# Side-chain chemistry of a minibinder against a cyanobacterial peptidase C-terminal domain

A surface of strands and loops that mixes exposed hydrophobic side chains with acidic ones poses a double problem. A binder has to cover the nonpolar patches without stranding nearby carboxylates and backbone groups, which need water or another polar partner. This study examined such a site on a peptidase C-terminal archaeal/bacterial domain-containing protein from Cyanobacteriota, using a helical minibinder of 71 residues. Every structure was predicted, and every statement about binding was inferred from those models without measurement.

Target sequence: MKTLIKSLTLPAAALALALGTGVASAQPVAQTPLSQPVQTSGSINPSRPSSCGVLGDGAVQVLQVNQDFAAVDLAVSGTSGLTLLIQGSNGFSECHTGGGGTINAPGLLNQGTYSFFIGNSSQTPTSYNLTIREN

Starting binder sequence: GPNYSDSEMKREMRRIYSRLFENHPDDARELARLLKEADSLAEAYQFFADFLRESDDPERQEMLREVEALA

The two are predicted to dock like this:
């Protein structure tokens, strides 16, 4: 007896495991189309100077954009002075600064893999809440 | 026109979309829904141009001229 049950592959966008202790240090990865908003929160200790503030140790989120013209709304809130650096496999690079602890960065993303880095304009430990929503 | 590569067209469309979003975010979200239906860059370009053409707003007509220059 064969039951054709499968064909429902839901992306596991709700799985945001940011463990930096004793496990493989993998940041969460999501893919478009997003079935639900991605929410990732945590803190970073600024340690890597850059033109986009002093960044934490690694990306806090990765987004695989599978189709061109993915319209996404990016929002970050947290500690005053936070910055957001977005780097893509296709050469995309953008720095966003909020000043008051809030960044909104809507856009059309083309096919590629995008890494999201949190930093601060100062060397202040920085908390953050990142949301990625697809329109 | 052979003036724009595919990646240059995509970059310019992203820039114009971001400008639309800044001033008219609900309109930009509607355009985004239309762009998801495109099966090619040429179709996405046409949907973008058609969307901008529907309004008499001078800023959107300027954006339309910018989009049409990509072709």
């Amino acid at each position: 007896m064969k039951t054709l049950i499968k064909s429902l592959t839901l992306p596991a966008a709700a799985l945001a495991l940011a463990l930096g202790t004793g496990v493989a240090s993998a940041q969460p990865v999501a893919q478009t189309p997003l079935s639900q908003p991605v929410q990732t929160s945590g803190s970073i200790n600024p340690s890597r100077p850059s033109s986009c503030g002093v960044l934490g140790d690694g990306a806090v989120q990765v987004l695989q954009v599978n189709q061109d013209f993915a319209a996404v709304d990016l929002a970050v809130s947290g500690t005053s002075g936070l910055t957001l650096l977005i780097q893509g496999s296709n050469g995309f690079s953008e720095c966003h600064t909020g000043g008051g602890g809030t960044i909104n960065a809507p856009g059309l993303l083309n096919q590629g893999t995008y890494s999201f880095f949190i930093g601060n304009s100062s060397q202040t430990p920085t908390s953050y809440n990142l949301t990625i929503r697809e329109n | 026109g052979p003036n724009y590569s595919d990646s240059e067209m995509k970059r310019e469309m992203r820039r114009i979309y971001s400008r639309l979003f800044e001033n008219h975010p609900d309109d930009a979200r509607e355009l985004a829904r239309l762009l998801k239906e495109a099966d090619s860059l040429a179709e996405a370009y046409q949907f973008f141009a058609d969307f901008l053409r529907e309004s008499d707003d001078p800023e959107r007509q300027e954006m339309l001229r910018e989009v049409e220059a990509l072709a």

The target presented F69, P106 and L108 in loops and F92 in a strand, with the acidic D68, D73, E94 and E134 around them. Each candidate was made from the best design so far, called the reference, and compared with it. Below, residues numbered under 50 belong to the binder and those over 60 to the target.

## 1. K36->E

K36->E produced a predicted loss. In helix 2, K36 had rested against the target's E134 and hydrogen-bonded to the backbone of N135. Glutamate gave up these contacts and placed a negative charge near E134, so repulsion was the likely cause. The starting design remained the reference.

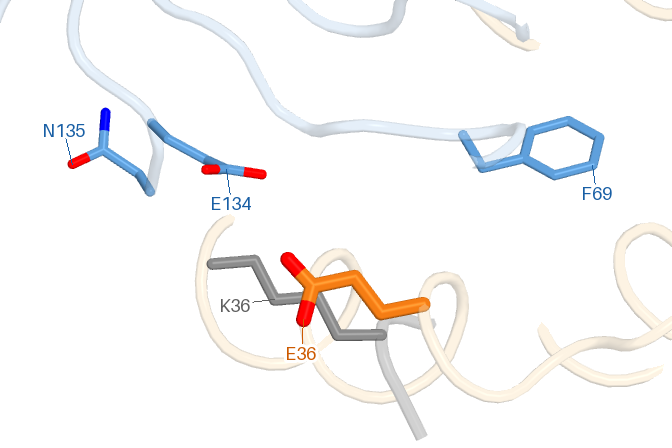
K36->E is shown near F69, E134 and N135, with the old side chain gray, the new one orange and target residues blue. Throughout, dashed lines are the polar contacts of just the one model drawn; some don't hold up in repeat predictions, and the text doesn't count them.

## 2. F21->S

F21->S was predicted to be harmless. The helix 1 phenylalanine had lain against the target's D73 and P106, whereas serine reached only P106. The binder's R29 also lost its salt bridge to D73, suggesting that neither D73 contact was essential here. With no gain, serine was not retained.

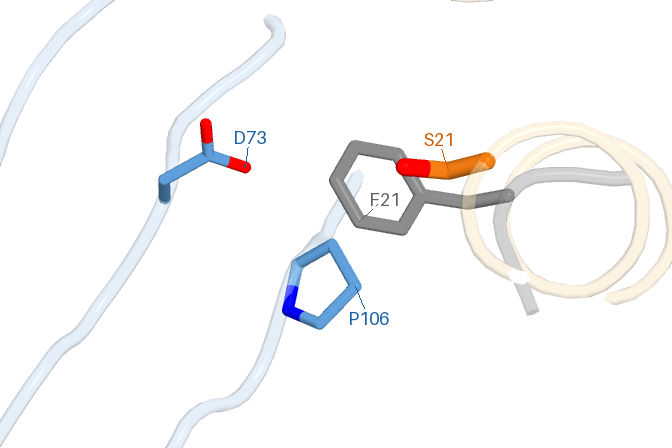
F21->S is shown beside target D73 and P106.

## 3. R29->P

R29->P left computed binding essentially unchanged. The helix 2 arginine had paired with the target's D73 and leaned on N135, while proline merely grazed N135. The salt bridge again appeared dispensable, and the reference stood.

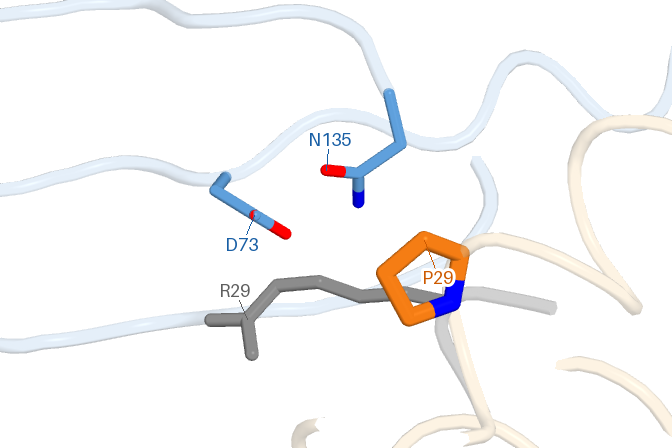
R29->P is shown with target D73 and N135.

## 4. L41->Q

With L41->Q, predicted affinity held steady. Both side chains lay against the target's F69 from helix 3, so glutamine's methylene groups may have supplied enough nonpolar surface. The replacement was not kept.

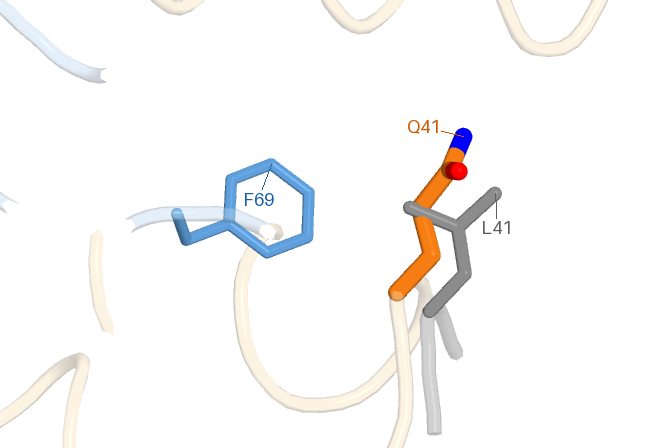
L41->Q is shown next to target F69.

## 5. L35->R

L35->R was expected to hurt severely. From helix 2, L35 had nestled against the target's L108, but the arginine candidate yielded no reliable binding arrangement. Placing a charge in a hydrophobic contact plausibly cost too much in lost hydration. Leucine stayed.

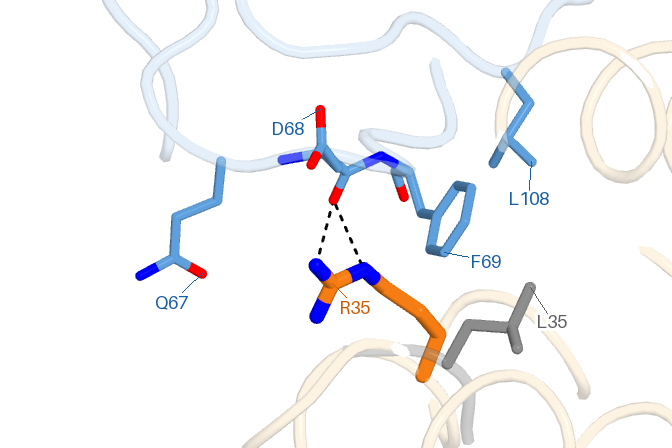
L35->R is shown near target Q67, D68, F69 and L108.

## 6. R14->H

Computed binding went up sharply with R14->H. In helix 1, arginine had contacted the target's F92 and L108, formed a salt bridge with E94 and hydrogen-bonded to the L108 backbone. Histidine exchanged the salt bridge for a hydrogen bond, kept the other contacts and added packing against E94 and G107. The binder's Y17 also gained a hydrogen bond to N135. The compact ring may have fitted more snugly while satisfying the same polar partners. This candidate became the reference.

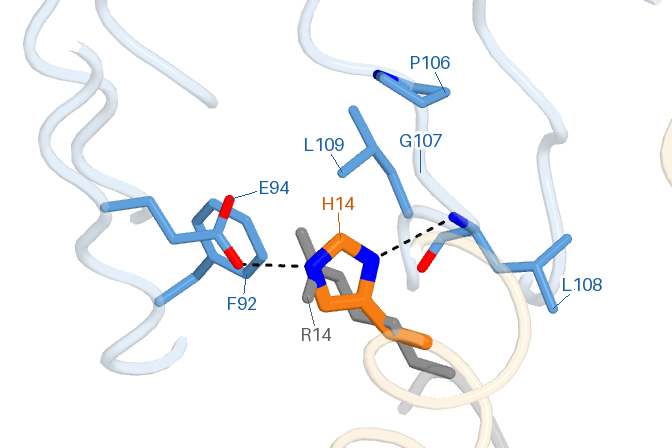
R14->H is shown among target F92, E94 and P106 to L109.

## 7. R29->L

Predicted affinity fell steeply with R29->L. Arginine had engaged the target's D73 and N135, and with leucine the complex could not be modelled with confidence. Loss of the salt bridge was an insufficient explanation, because proline had been tolerated, albeit before H14 was introduced. The cause remained unclear, and R29 stayed.

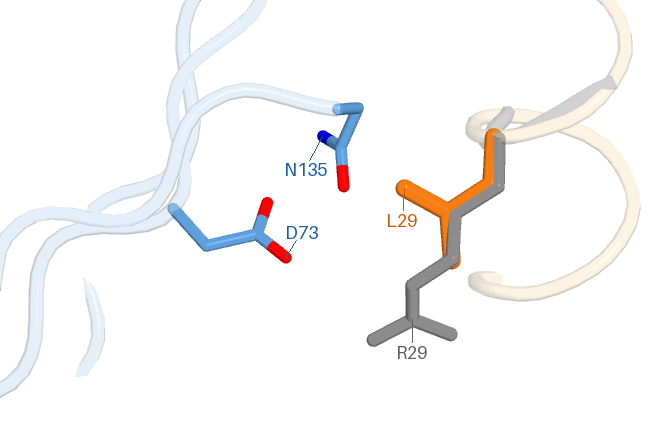
R29->L is shown with target D73 and N135, the variant laid onto the earlier design's pose.

## 8. K10->Y/Y17->H/F21->R

The helix 1 combination K10->Y/Y17->H/F21->R brought a large predicted loss. Y10 offered the target's D68 a hydrogen bond in place of a salt bridge. H17 retained L108 but lost tyrosine's contacts with A71, G107 and N135. R21 paired with E94 and bonded to the P106 backbone, while the binder shifted and H14 lost its hydrogen bond to the L108 backbone. The new polar contacts apparently did not compensate, though no single replacement could be blamed. None was kept.

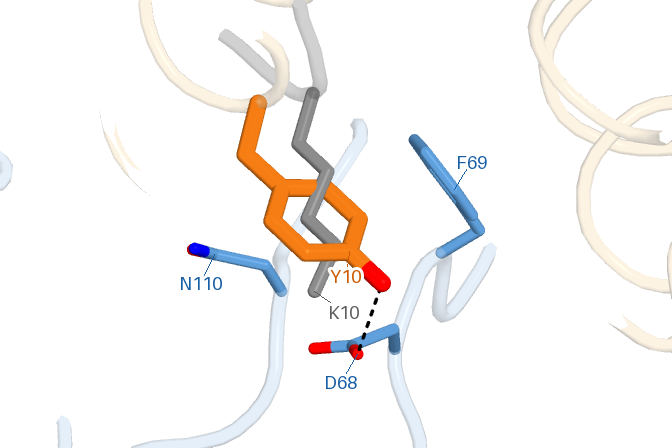
K10->Y is shown with target D68, F69 and N110.

## 9. F48->H

F48->H was predicted to be very harmful. The helix 3 phenylalanine had only brushed the target's L108, and histidine made no lasting target contact. So small a change at the interface did not explain the result; the more polar ring may have disturbed the binder's own packing. The reference was unchanged.

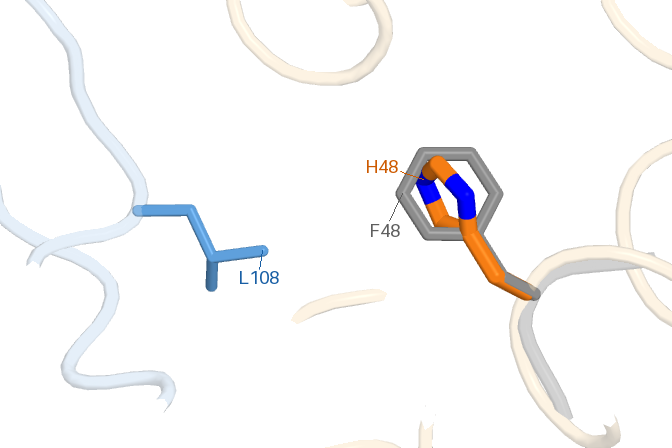
F48->H is shown near target L108.

## 10. H14->Q

H14->Q sent computed binding far down. Glutamine kept the target's F92 and the L108 backbone bond and gained a hydrogen bond to N110, but lost E94 and G107. The binder's Y17 and S18 also lost hydrogen bonds. Polarity alone seemed inadequate without engagement of E94, and histidine stayed.

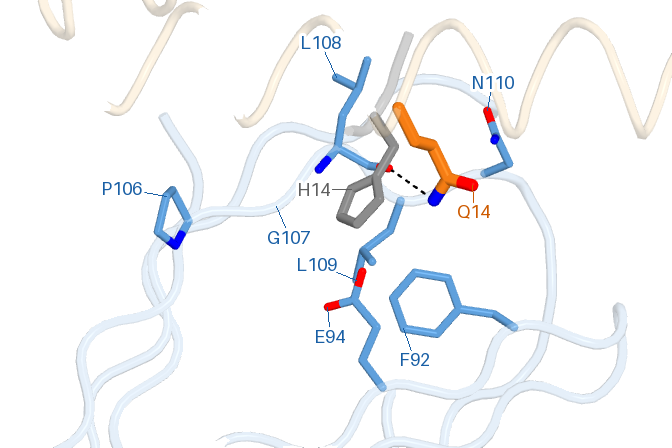
H14->Q is shown among target F92, E94 and P106 to N110.

## 11. H14->R/S18->V/L35->M

H14->R/S18->V/L35->M gave a predicted gain. The restored arginine paired with the target's E94, lay against F92 and P106, and hydrogen-bonded along the backbone of P106, G107 and L108. In helix 1, V18 traded serine's bond to the P106 backbone for nonpolar contact with that proline. M35 extended leucine's contact with L108 to F69, and the binder's Y17 and F21 gained P106 and A105, respectively.

Since histidine had earlier outperformed arginine, the preference at position 14 seemed to depend on its surroundings. The individual contributions could not be separated, and all three replacements entered the reference.

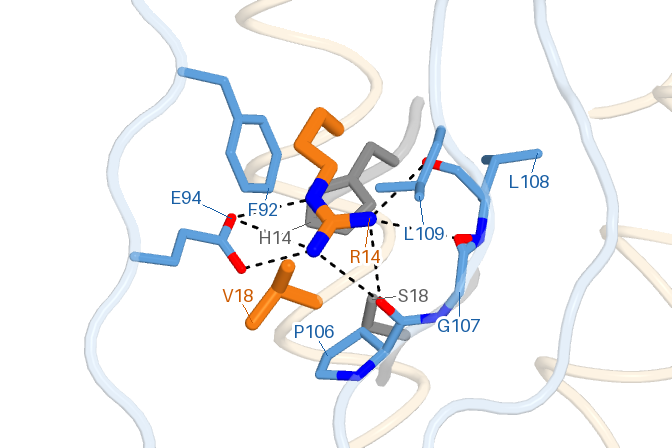
H14->R/S18->V is shown against target F92, E94 and P106 to L109.

## 12. F21->W/A32->W/A44->V

F21->W/A32->W/A44->V was expected to hurt greatly. F21 had covered the target's N104 to P106, A32 in helix 2 had met A71 and L108, and A44 in helix 3 had met F69. With all three enlarged, no dependable complex emerged. Crowding was a reasonable inference, but its source was unresolved, and the set was discarded.

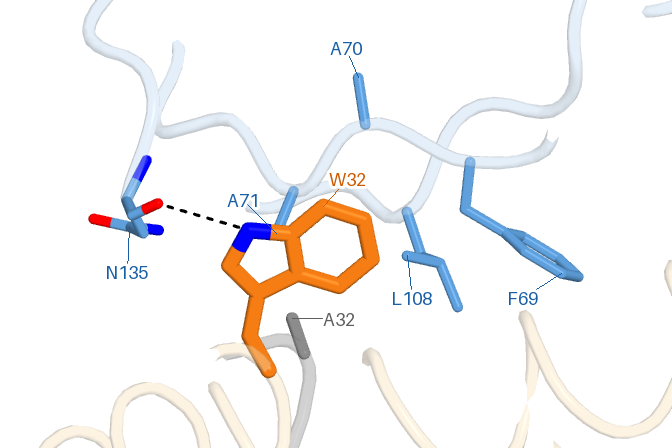
A32->W is shown near target F69, A70, A71, L108 and N135.

## 13. R14->E

Predicted affinity fell heavily with R14->E. Glutamate still touched the target's F92 and L108, but it set a like charge beside E94 and could not donate arginine's hydrogen bonds to the loop backbone. Both changes probably contributed, and arginine was retained.

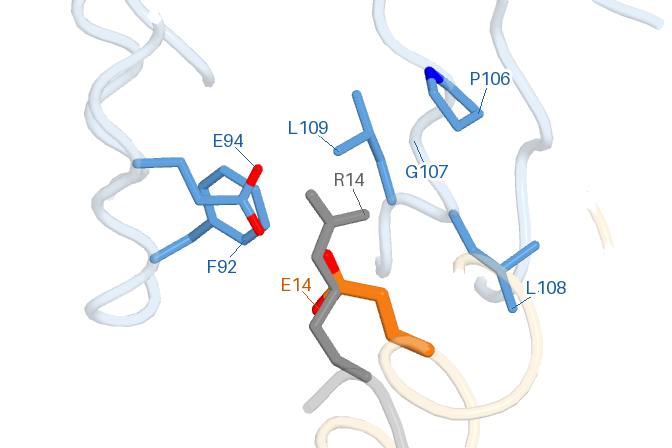
R14->E is shown with target F92, E94 and P106 to L109.

## 14. R14->W

R14->W also caused a large predicted loss. Tryptophan spread across the target's F92 and G107 to L109, yet replaced neither the E94 salt bridge nor the backbone bonds. Nonpolar coverage appeared a poor substitute for them, and the reference stood.

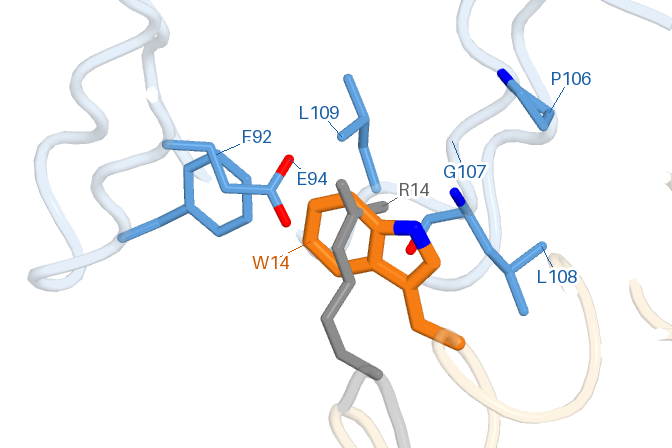
R14->W is shown against target F92, E94 and P106 to L109.

## 15. V18->R

Computed binding went down markedly with V18->R. Where valine had packed against the target's P106, arginine bonded to that residue's backbone and paired with E94. The binder's R14 and Y17 both lost their P106 contacts, suggesting that the second arginine competed with the first and disrupted local packing. Valine stayed.

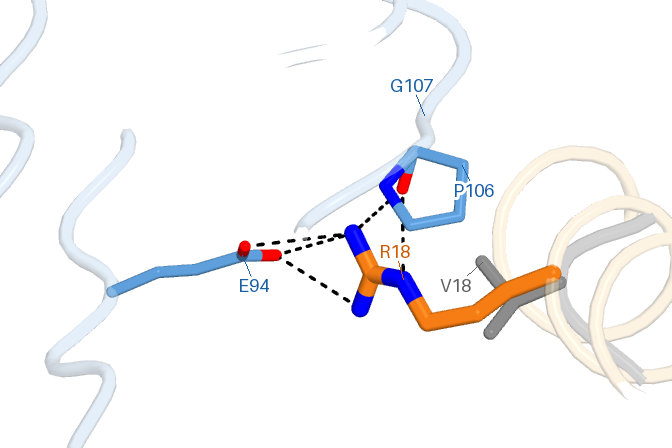
V18->R is shown with target E94, P106 and G107, the old binder laid onto the new pose.

## 16. R14->F

R14->F was predicted to be strongly harmful. Phenylalanine touched the target's F92, E94, G107 and L108, as histidine had, but formed none of the polar bonds made by histidine or arginine. This comparison pointed to hydrogen bonding as a requirement beyond ring packing. Arginine was kept.

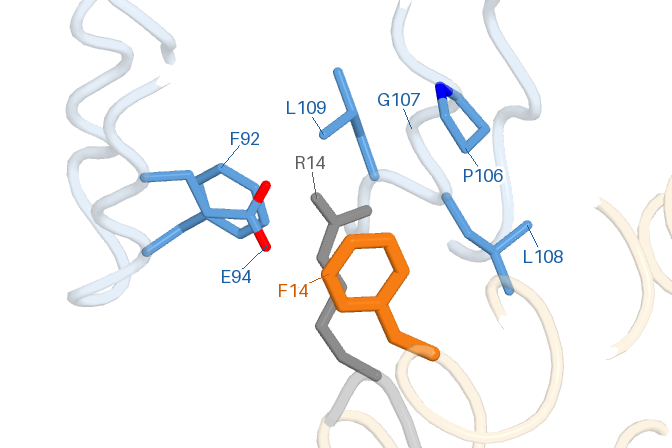
R14->F is shown among target F92, E94 and P106 to L109.

## 17. Y45->R

Predicted affinity rose with Y45->R. Neither side chain at this helix 3 position made sustained contact with the target. Elsewhere, the binder's A32 lost A71 and K36 gained a salt bridge to E134, but that bridge had also appeared in unfavorable candidates. The contacts therefore did not explain the gain, although added positive charge may have suited the acidic site. The replacement was retained.

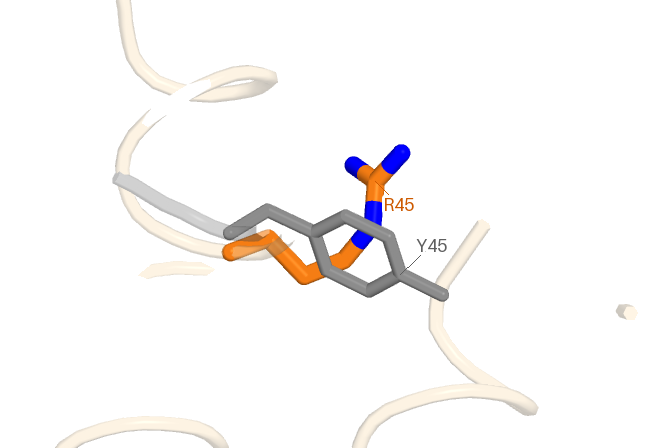
Y45->R is shown with no target residue close enough to be drawn.

## What the predictions favored

Candidate 17 was the best design overall, differing from the start by S18->V/L35->M/Y45->R. Its interface was modelled with confidence, and its computed binding was far above that of the starting design.

Final binder sequence: GPNYSDSEMKREMRRIYVRLFENHPDDARELARLMKEADSLAEARQFFADFLRESDDPERQEMLREVEALA

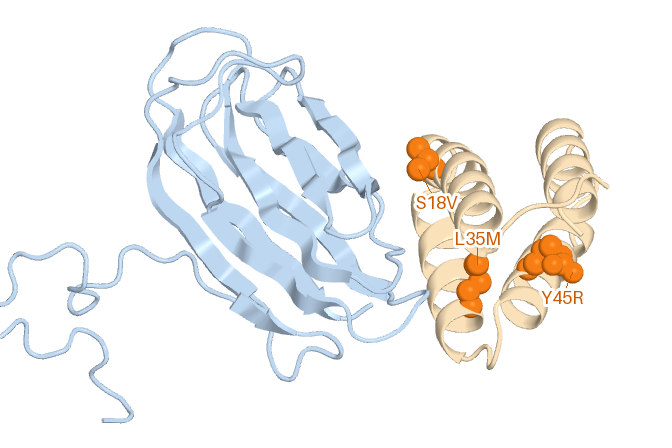
The final complex is shown with the target pale blue, the binder pale orange and side chains differing from the start as orange spheres.

At binder position 14, the predictions favored a hydrogen-bond donor that engaged both the target's E94 and the backbone around L108 while resting on F92. Arginine or histidine served, depending on context, whereas glutamine, glutamate, tryptophan and phenylalanine did not. Around this anchor, the best model covered the target's P106 with Y17, V18 and F21, and its F69 and L108 with M13, A32, M35, L41 and A44. The binder's K10, R29 and K36 paired with the target's D68, D73 and E134, and R45 was favored without direct contact.

Binder positions 21, 29 and 41 tolerated some replacements in the starting design, although leucine at 29 was later strongly disfavored. The predictions argued against acidic side chains at 14 or 36, arginine at 18 or 35, histidine in place of F48, and enlarging positions 21, 32 and 44 together.